Nanobody substitutions against a putative lyase from Methanobrevibacter woesei

The binder covers a face of the target made of beta strands and their neighbouring loops. The strands mix hydrophobic and polar side chains, and the loops carry several acidic ones. The target is a putative lyase from Methanobrevibacter woesei, possibly a single domain of it, and the binder is a 125-residue nanobody. All structures and outcomes here reflect how a prediction model sees the interface, and none comes from an experiment.

Target sequence: METIIYSTLQFNIMNIRYTTIIVNDMEESVNFYKEVFGFEVEKELNMPDKQIKFLTGENGSGVELIKEEDTEIGLNAIAVSVDDVEKAIEEIKSKIPTVEVQIVDVPNGKLGFVSDPNGVTIAISQK

Starting nanobody: QVQLVESGGGVVQPGRSLRLSCAASGSLSIFLLIGWYRQAPGKQRELVASIRNSDGKTNYADSVKGRFTISRDNSKNTMYLQMNSLKPEDTAVYYCYAKLDKKYTLLPALYNSYWGQGTQVTVSS

Folding the sequences together gives this model.
Amino acid sequence: METIIYSTLQFNIMNIRYTTIIVNDMEESVNFYKEVFGFEVEKELNMPDKQIKFLTGENGSGVELIKEEDTEIGLNAIAVSVDDVEKAIEEIKSKIPTVEVQIVDVPNGKLGFVSDPNGVTIAISQK
Amino acid sequence: QVQLVESGGGVVQPGRSLRLSCAASGSLSIFLLIGWYRQAPGKQRELVASIRNSDGKTNYADSVKGRFTISRDNSKNTMYLQMNSLKPEDTAVYYCYAKLDKKYTLLPALYNSYWGQGTQVTVSS
């Protein structure tokens, strides 16, 4: 008789919060997500070099639309929210020891950045 | 991480010239775009001039065309704004600006640009 008992696995709960999209026309893009998917503008940032609008659905996930000159149109990044940014980064490094990680310190903690195998930036932030 | 430091601002009479400098803490080669913005009292910060790093193509605001010239010296990691025939409406804080080239960073668009602290230019009689 063989009984297999596995140790308790601790997982960092991860959710996609936003997909970042560089847009050609902000008004057209906002209208698309509002009219087609019922998203609403949650937040706006107007910077001298770019305009940013966050649009979300009922579950709080959605898109980050950015209008910025001289930037490639389309998928720019995927933001993943986690319970513990430092723990998530440690887990990523244990799975892919050669991974390059960039860290940005912000008032409320840390943001981590990695690249997926296709060159897409994955942003890792505190839930 | 990237630092940009402006110098060369001051008080001048209309019709005179000033040259602004911006020293970068590292190589200019990591930037897609470098340039100058300005912000007059009560107004939004606006683009004045830029250089695309790959080919040196320049872009100027209509209000400064023919009077201002942007340039760079890659050996000194420095960019310049030559401002000729200055007018009172050129009075503003001038900011050095640099945007990272995506191929040299993992940072997404929200975090891809850097600003200097600004240097005051005042044109008055």

Numbering runs sequentially along each chain, with no antibody scheme. Every substitution is in the nanobody, and each round is compared with the parent, the best design so far. At the start, CDR3 makes most of the contacts, while framework residues Tyr37, Arg45 and Trp115 rest against the target's Pro48 and Asp49 loop.

Round 1 changes lysine 102 to asparagine and serine 113 to lysine, both in CDR3, and is predicted to impair binding severely. In the parent, Lys102 hydrogen bonds to the target's Thr121, and Ser113 to its Asp49 and Lys50. The variant has no reliable placement, so its contacts are unknown. Asparagine may be too short, or the new lysine may be repelled by Lys50.

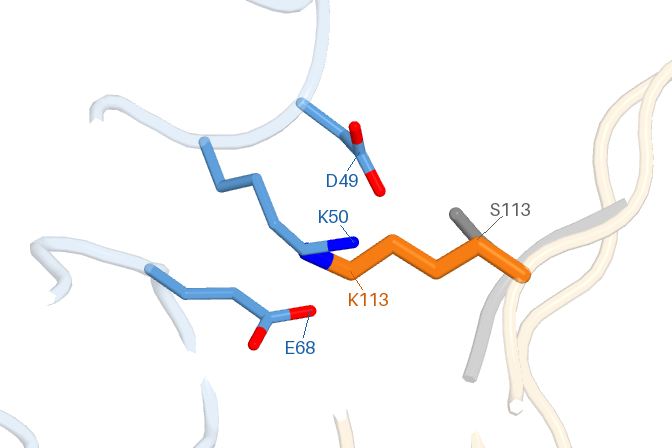
Serine 113 to lysine, overlaid on the parent's pose near Asp49, Lys50 and Glu68, with the old side chain gray, the new one orange and target residues blue. Dashes in these pictures mark polar contacts in a single prediction; the description keeps to bonds found in a majority of the models.

Round 2 takes lysine 99 to alanine and proline 108 to leucine in CDR3, and comes out far behind in the prediction. Lys99 forms a salt bridge with the target's Glu68 and hydrogen bonds to Thr71 and the Glu69 backbone, which alanine's methyl group cannot do. Pro108 lies against the target's Phe113 and Thr121. The model cannot dock this variant with confidence, and the two substitutions cannot be judged separately.

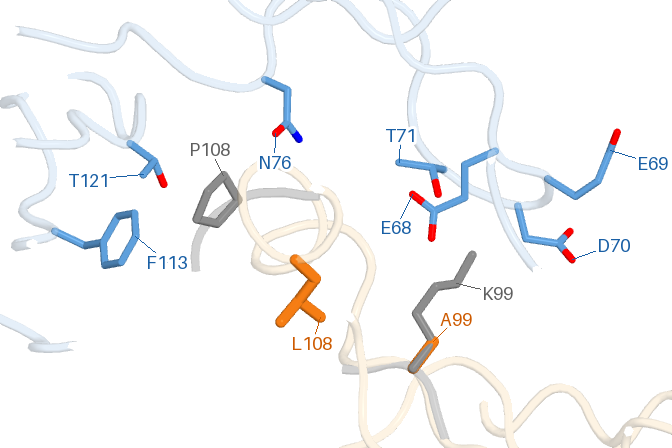
Lysine 99 to alanine and proline 108 to leucine, overlaid on the parent's pose near the target's Glu68, Thr71, Phe113 and Thr121.

Round 3 combines leucine 33 to phenylalanine in CDR1 with tyrosine 97 to valine, threonine 105 to glycine and leucine 106 to phenylalanine in CDR3. The set is expected to hurt badly. Leu33 only grazes the target's Asp70, but Tyr97 and Thr105 hydrogen bond to its Asp49 and Gln102, and Leu106 nestles against its Glu100, Gln102, Phe113, Val114 and Ser115. Two hydroxyls disappear and two rings arrive at once, and no dependable pose remains to show which matters.

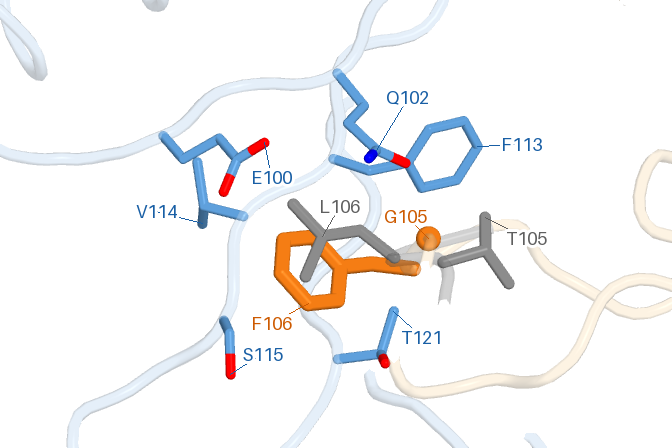
Leucine 106 to phenylalanine and threonine 105 to glycine, beside the target's Glu100, Gln102, Phe113 and Ser115.

In round 4, leucine 106 to arginine is predicted to be harmful. Arginine touches only the target's Phe113 and Thr121, giving up most of leucine's packing and both of its backbone hydrogen bonds. Nearby, the binder's Ala109 loses its bond to Asn76 and Tyr111 leaves Phe113, although new contacts appear with the target's Met47 and Val106. A long, charged side chain seems to sit poorly here, even with Glu100 close by.

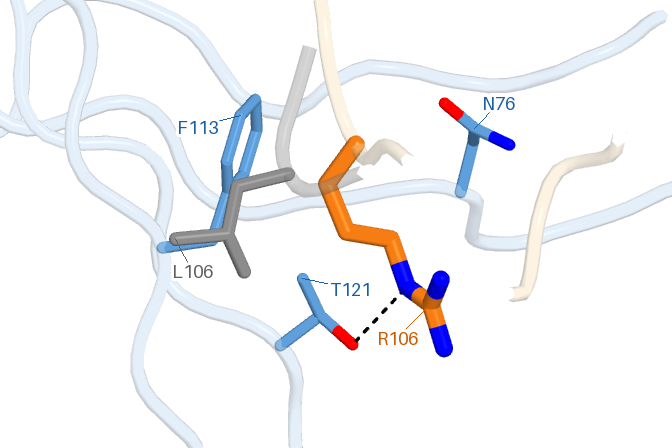
Leucine 106 to arginine, with the parent overlaid on the new pose, near the target's Asn76, Phe113 and Thr121.

Round 5 changes proline 108 to isoleucine, which is predicted to improve binding. Where proline packs against the target's Phe113 and Thr121, isoleucine only brushes them, along with Thr20, Asn76 and Ala77. The binder's Leu110 now reaches the target's Leu45 and Met47, and Tyr111 reaches Val104, while Leu106 and Ala109 shed some contacts. Removing proline's backbone constraint may let the loop settle differently. This design becomes the parent.

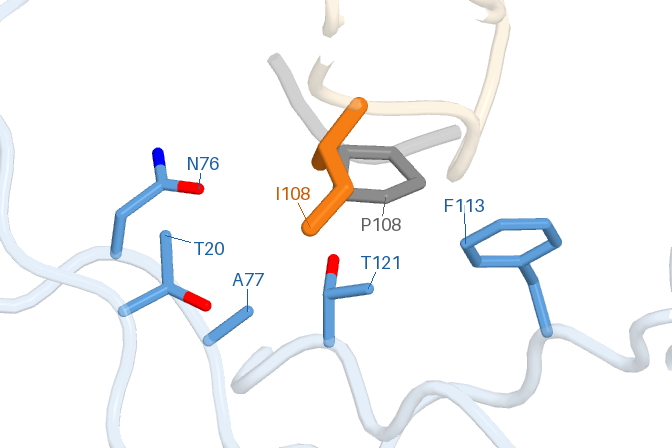
Proline 108 to isoleucine, among the target's Thr20, Asn76, Ala77, Phe113 and Thr121.

Round 6, leucine 106 to tyrosine, falls far behind in the prediction. Leucine packs against the target's Gln102, Phe113, Val114 and Ser115, whereas the tyrosine variant finds no convincing pose. The larger ring may be hard to accommodate with the rest of this parent's loop.

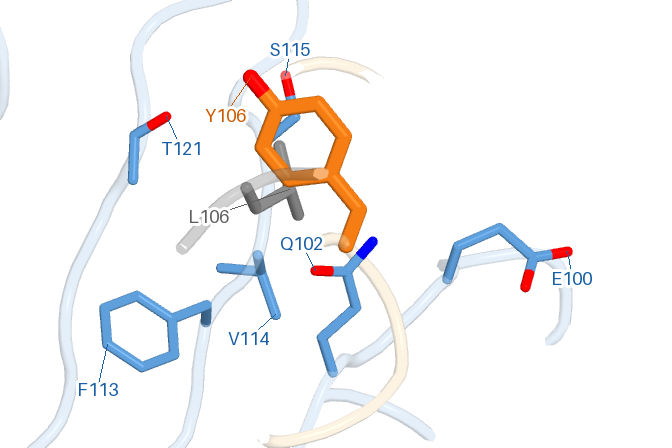
Leucine 106 to tyrosine, overlaid on the parent's pose near the target's Glu100, Gln102, Phe113 and Ser115.

Round 7 makes one substitution, tyrosine 97 to phenylalanine, and it is expected to hurt. The ring still lies against the target's Asp49, but the hydrogen bond goes with the hydroxyl. The binder's Ser113 gains a bond to Lys50, apparently without making up the loss. This suggests that a carboxylate covered by the binder needs a donor beside it.

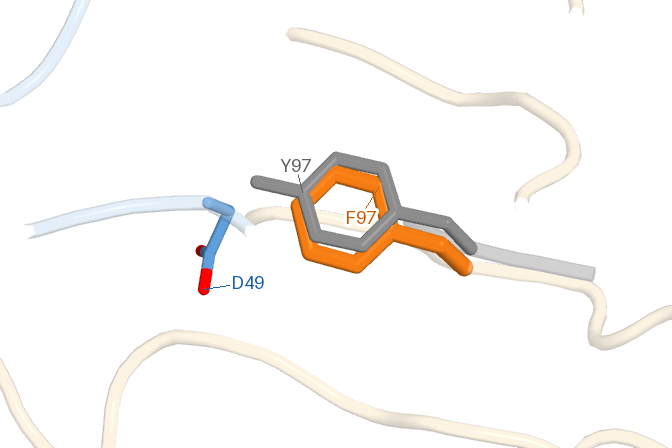
Tyrosine 97 to phenylalanine, next to the target's Asp49.

Round 8 changes lysine 99 to arginine, leucine 106 to tyrosine, leucine 107 to valine and leucine 110 to arginine, all in CDR3, and comes out ahead in the prediction. Arg99 keeps the salt bridge to the target's Glu68 but drops the bond to Thr71. Tyr106 retains leucine's contacts, adds packing and a hydrogen bond with the target's Glu100, and restores a backbone bond to Thr121. Val107 rests on the target's Val104 and Phe113, as leucine does.

Arg110 leaves the target's Leu45 and Met47, lies along its Ile52 and Phe54, and forms a salt bridge with Glu64. Arginine suits such a spot, having a hydrocarbon stem and a charged tip. The binder's Ile108 also settles onto Ala77 and Phe113. No single substitution can take the credit, but Tyr106, so costly alone, evidently depends on its context. All four are carried forward.

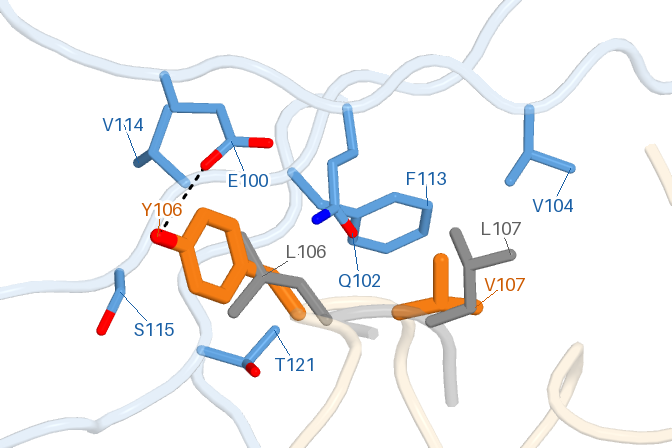
Leucine 106 to tyrosine and leucine 107 to valine, against the target's Glu100, Gln102, Val104 and Phe113.

Round 9 pairs tyrosine 97 to tryptophan with threonine 105 to tyrosine, and is predicted to be very harmful. Tryptophan preserves both the packing and the hydrogen bond at the target's Asp49. Tyr105 leans on the target's Gln102 without threonine's hydrogen bond. The binder's Lys102 and Tyr106 both lose their bonds to Thr121, and Tyr106 lifts off Glu100, while Arg99 gains bonds to Asp70 and Thr71. The losses cluster around position 105, hinting at crowding there, though tryptophan may contribute.

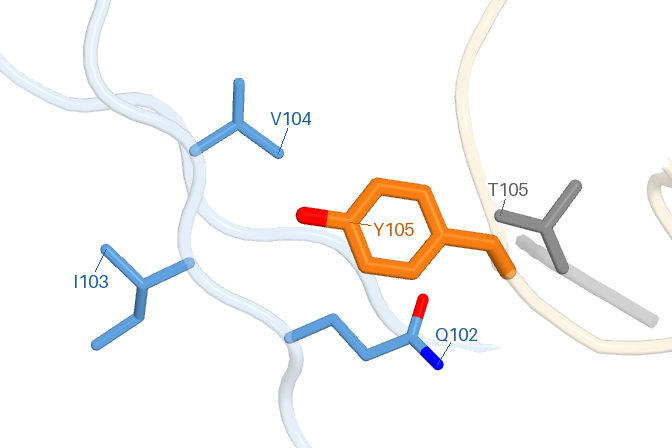
Threonine 105 to tyrosine, beside the target's Gln102, Ile103 and Val104.

Round 10 brings arginine 99 to glycine, valine 107 to leucine, isoleucine 108 to phenylalanine and arginine 110 to aspartate. Together they are expected to hurt greatly, and the model offers no trustworthy pose. The substitutions remove the side chains that pair with the target's Glu68 and Glu64, potentially put an acid near Glu64, and enlarge both residues resting on its Phe113. Any of these could be responsible.

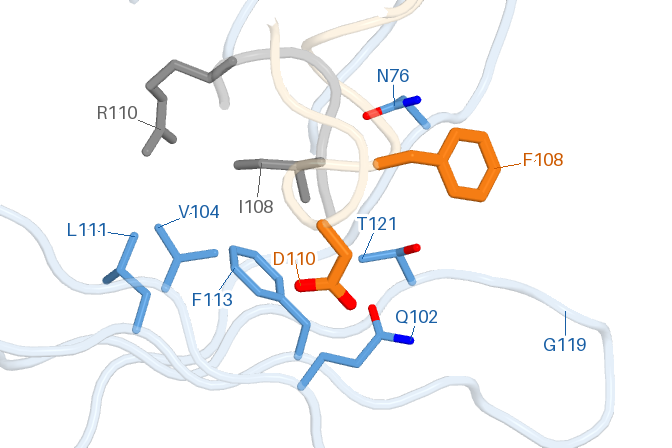
Isoleucine 108 to phenylalanine and arginine 110 to aspartate, overlaid on the parent's pose, with the target's Asn76, Val104, Phe113 and Thr121.

In round 11, leucine 32 to histidine in CDR1 and alanine 109 to asparagine in CDR3 are expected to help. Leu32 hardly reaches the target's Asp70, whereas histidine hydrogen bonds to its side chain and backbone. Asn109 keeps alanine's backbone bonds to the target's Lys50 and Asn76, packs against Ile22 and Asn76, and adds hydrogen bonds to Glu68 and Asn76. The binder's Arg99 also picks up Thr71 and the Asp70 backbone. Both substitutions supply donors to an acidic region, a plausible source of their joint gain, and both enter the parent.

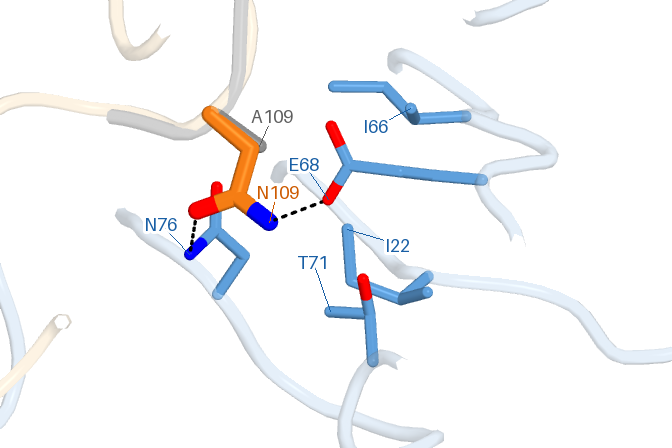
Alanine 109 to asparagine, among the target's Ile22, Ile66, Glu68, Thr71 and Asn76.

Round 12 turns tyrosine 97 to glycine and asparagine 109 to aspartate, and is predicted to impair binding sharply. Glycine strips away the ring and hydroxyl that meet the target's Asp49. Aspartate replaces the amide bonded to the target's Glu68 with a like charge. Both are plausible costs, but the variant's placement is too uncertain to tell them apart.

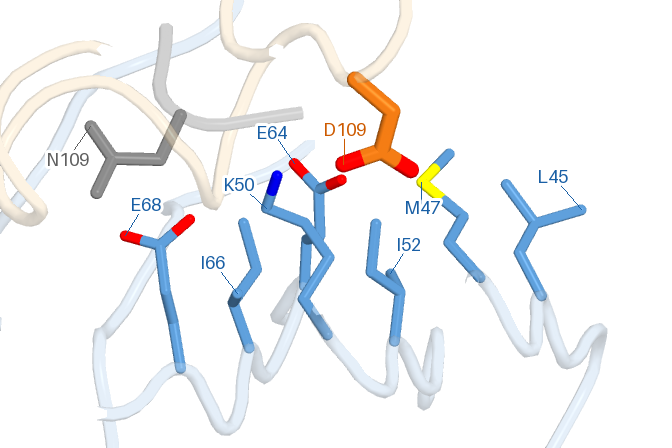
Asparagine 109 to aspartate, overlaid on the parent's pose near the target's Lys50, Glu64, Ile66 and Glu68.

Round 13 returns arginine 99 to lysine and comes out far behind in the prediction. Lysine keeps the salt bridge to the target's Glu68 and the bonds to Thr71 and the Glu69 backbone. It loses the packing against Glu68 and the bond to the Asp70 backbone. Arginine's broad, flat tip can serve more acceptors at once, which probably matters in this parent. Still, earlier parents carry lysine, and these modest differences do not fully explain so large a drop.

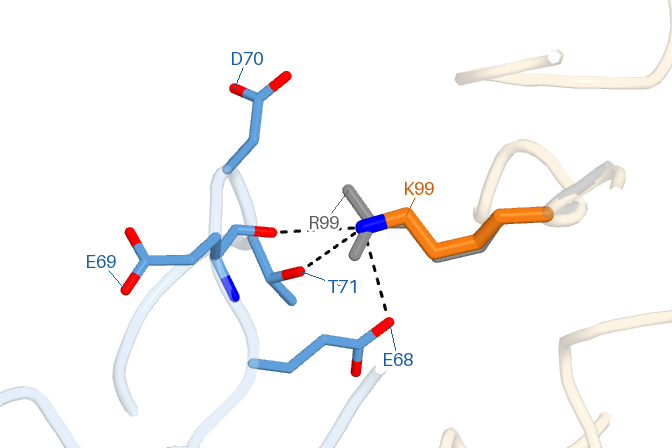
Arginine 99 to lysine, beside the target's Glu68, Glu69, Asp70 and Thr71.

Round 14 changes asparagine 112 to aspartate in CDR3, which is predicted to be strongly harmful. Asparagine hydrogen bonds to both Lys50 and Glu68 of the target, as an amide can by accepting and donating at once. Aspartate has nearly the same shape, but it cannot donate and would likely repel Glu68. The variant has no well-defined pose.

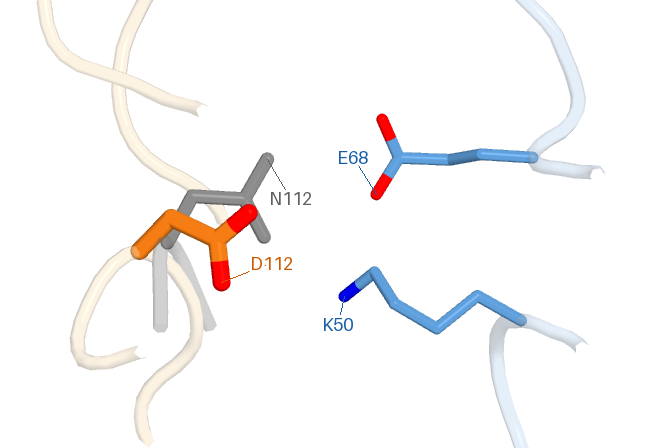
Asparagine 112 to aspartate, overlaid on the parent's pose near the target's Lys50 and Glu68.

Round 15, arginine 99 to tyrosine with arginine 110 to tyrosine, is expected to hurt a great deal. The arginines form salt bridges with the target's Glu68 and Glu64, and neutral rings can replace neither. The model cannot place the variant reliably, so the share of each substitution is unknown.

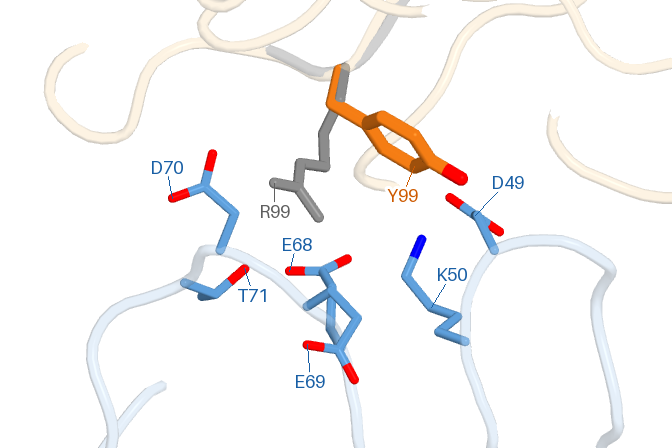
Arginine 99 to tyrosine, overlaid on the parent's pose near the target's Glu68, Glu69, Asp70 and Thr71.

With tyrosine 106 to histidine and arginine 110 to lysine, round 16 lands far behind in the prediction. Histidine keeps most of tyrosine's contacts, trading packing against the target's Ser115 for a hydrogen bond. Lysine keeps Ile52 and the Glu64 salt bridge but no longer reaches Phe54. Smaller side chains may cover these strands less well, though the contacts explain little of such a large loss.

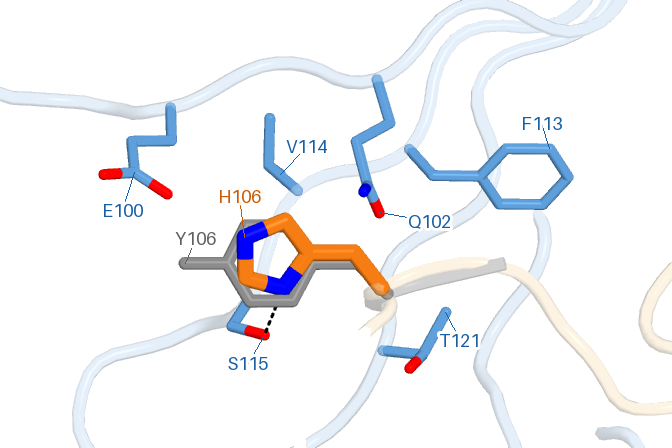
Tyrosine 106 to histidine, against the target's Glu100, Gln102, Phe113 and Ser115.

Round 17 changes arginine 52 to tyrosine in CDR2 and asparagine 112 to threonine, and is predicted to impair binding heavily. Arg52 forms a salt bridge with the target's Asp70. Tyrosine offers packing and a neutral hydrogen bond instead, and the binder's His32 loses a bond to that same residue. Thr112 merely skims the target's Lys50, losing both of asparagine's hydrogen bonds. The polar network thins in two places, and either could account for the result.

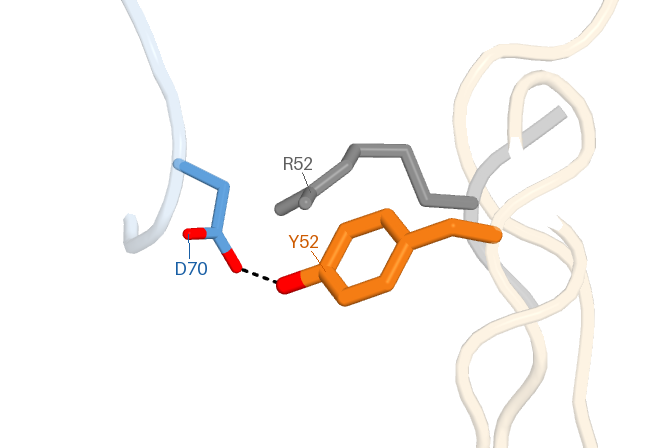
Arginine 52 to tyrosine, next to the target's Asp70.

The best design is the one from round 11, which comes out far ahead of the start in the prediction and has a confidently modelled interface. It carries His32, Arg99, Tyr106, Val107, Ile108, Asn109 and Arg110.

Final nanobody: QVQLVESGGGVVQPGRSLRLSCAASGSLSIFHLIGWYRQAPGKQRELVASIRNSDGKTNYADSVKGRFTISRDNSKNTMYLQMNSLKPEDTAVYYCYARLDKKYTYVINRYNSYWGQGTQVTVSS

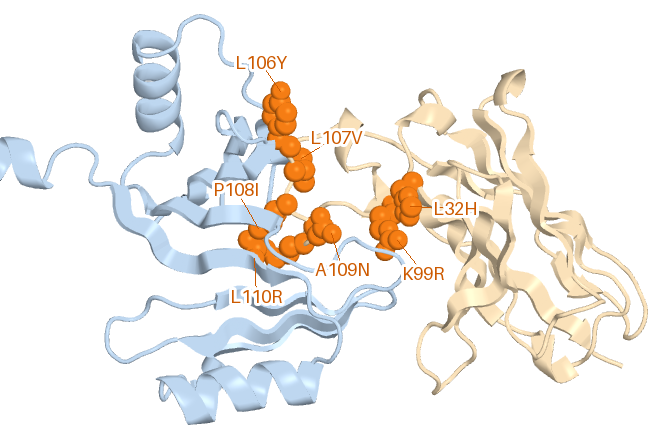
The whole final complex, with the target pale blue, the binder pale orange and side chains that differ from the start as orange spheres.

The predictions favor a binder that meets the target's acids with positive charges and hydrogen bond donors. Around the target's Glu68 to Thr71 loop, that means Arg99 and Asn112, supported by His32, Arg52 and Asn109. At the target's Asp49, they favor a ring with a donor, as in Tyr97, with Ser113 alongside. Over the strands, they favor Tyr106, Val107 and Ile108 covering the target's Phe113, Thr105 bonding to its Gln102, and Arg110 stretching across Ile52 and Phe54 to Glu64. Tyr106 is favored only in the company of the other round 8 substitutions.

Single substitutions argue against aspartate at binder position 112, lysine at 99 in the finished loop, arginine at 106 and loss of the hydroxyl at 97. Combined substitutions suggest, less firmly, avoiding acids at 109 and 110, bulk at 105, and removal of the positive charges that face the target's Glu64, Glu68 and Asp70.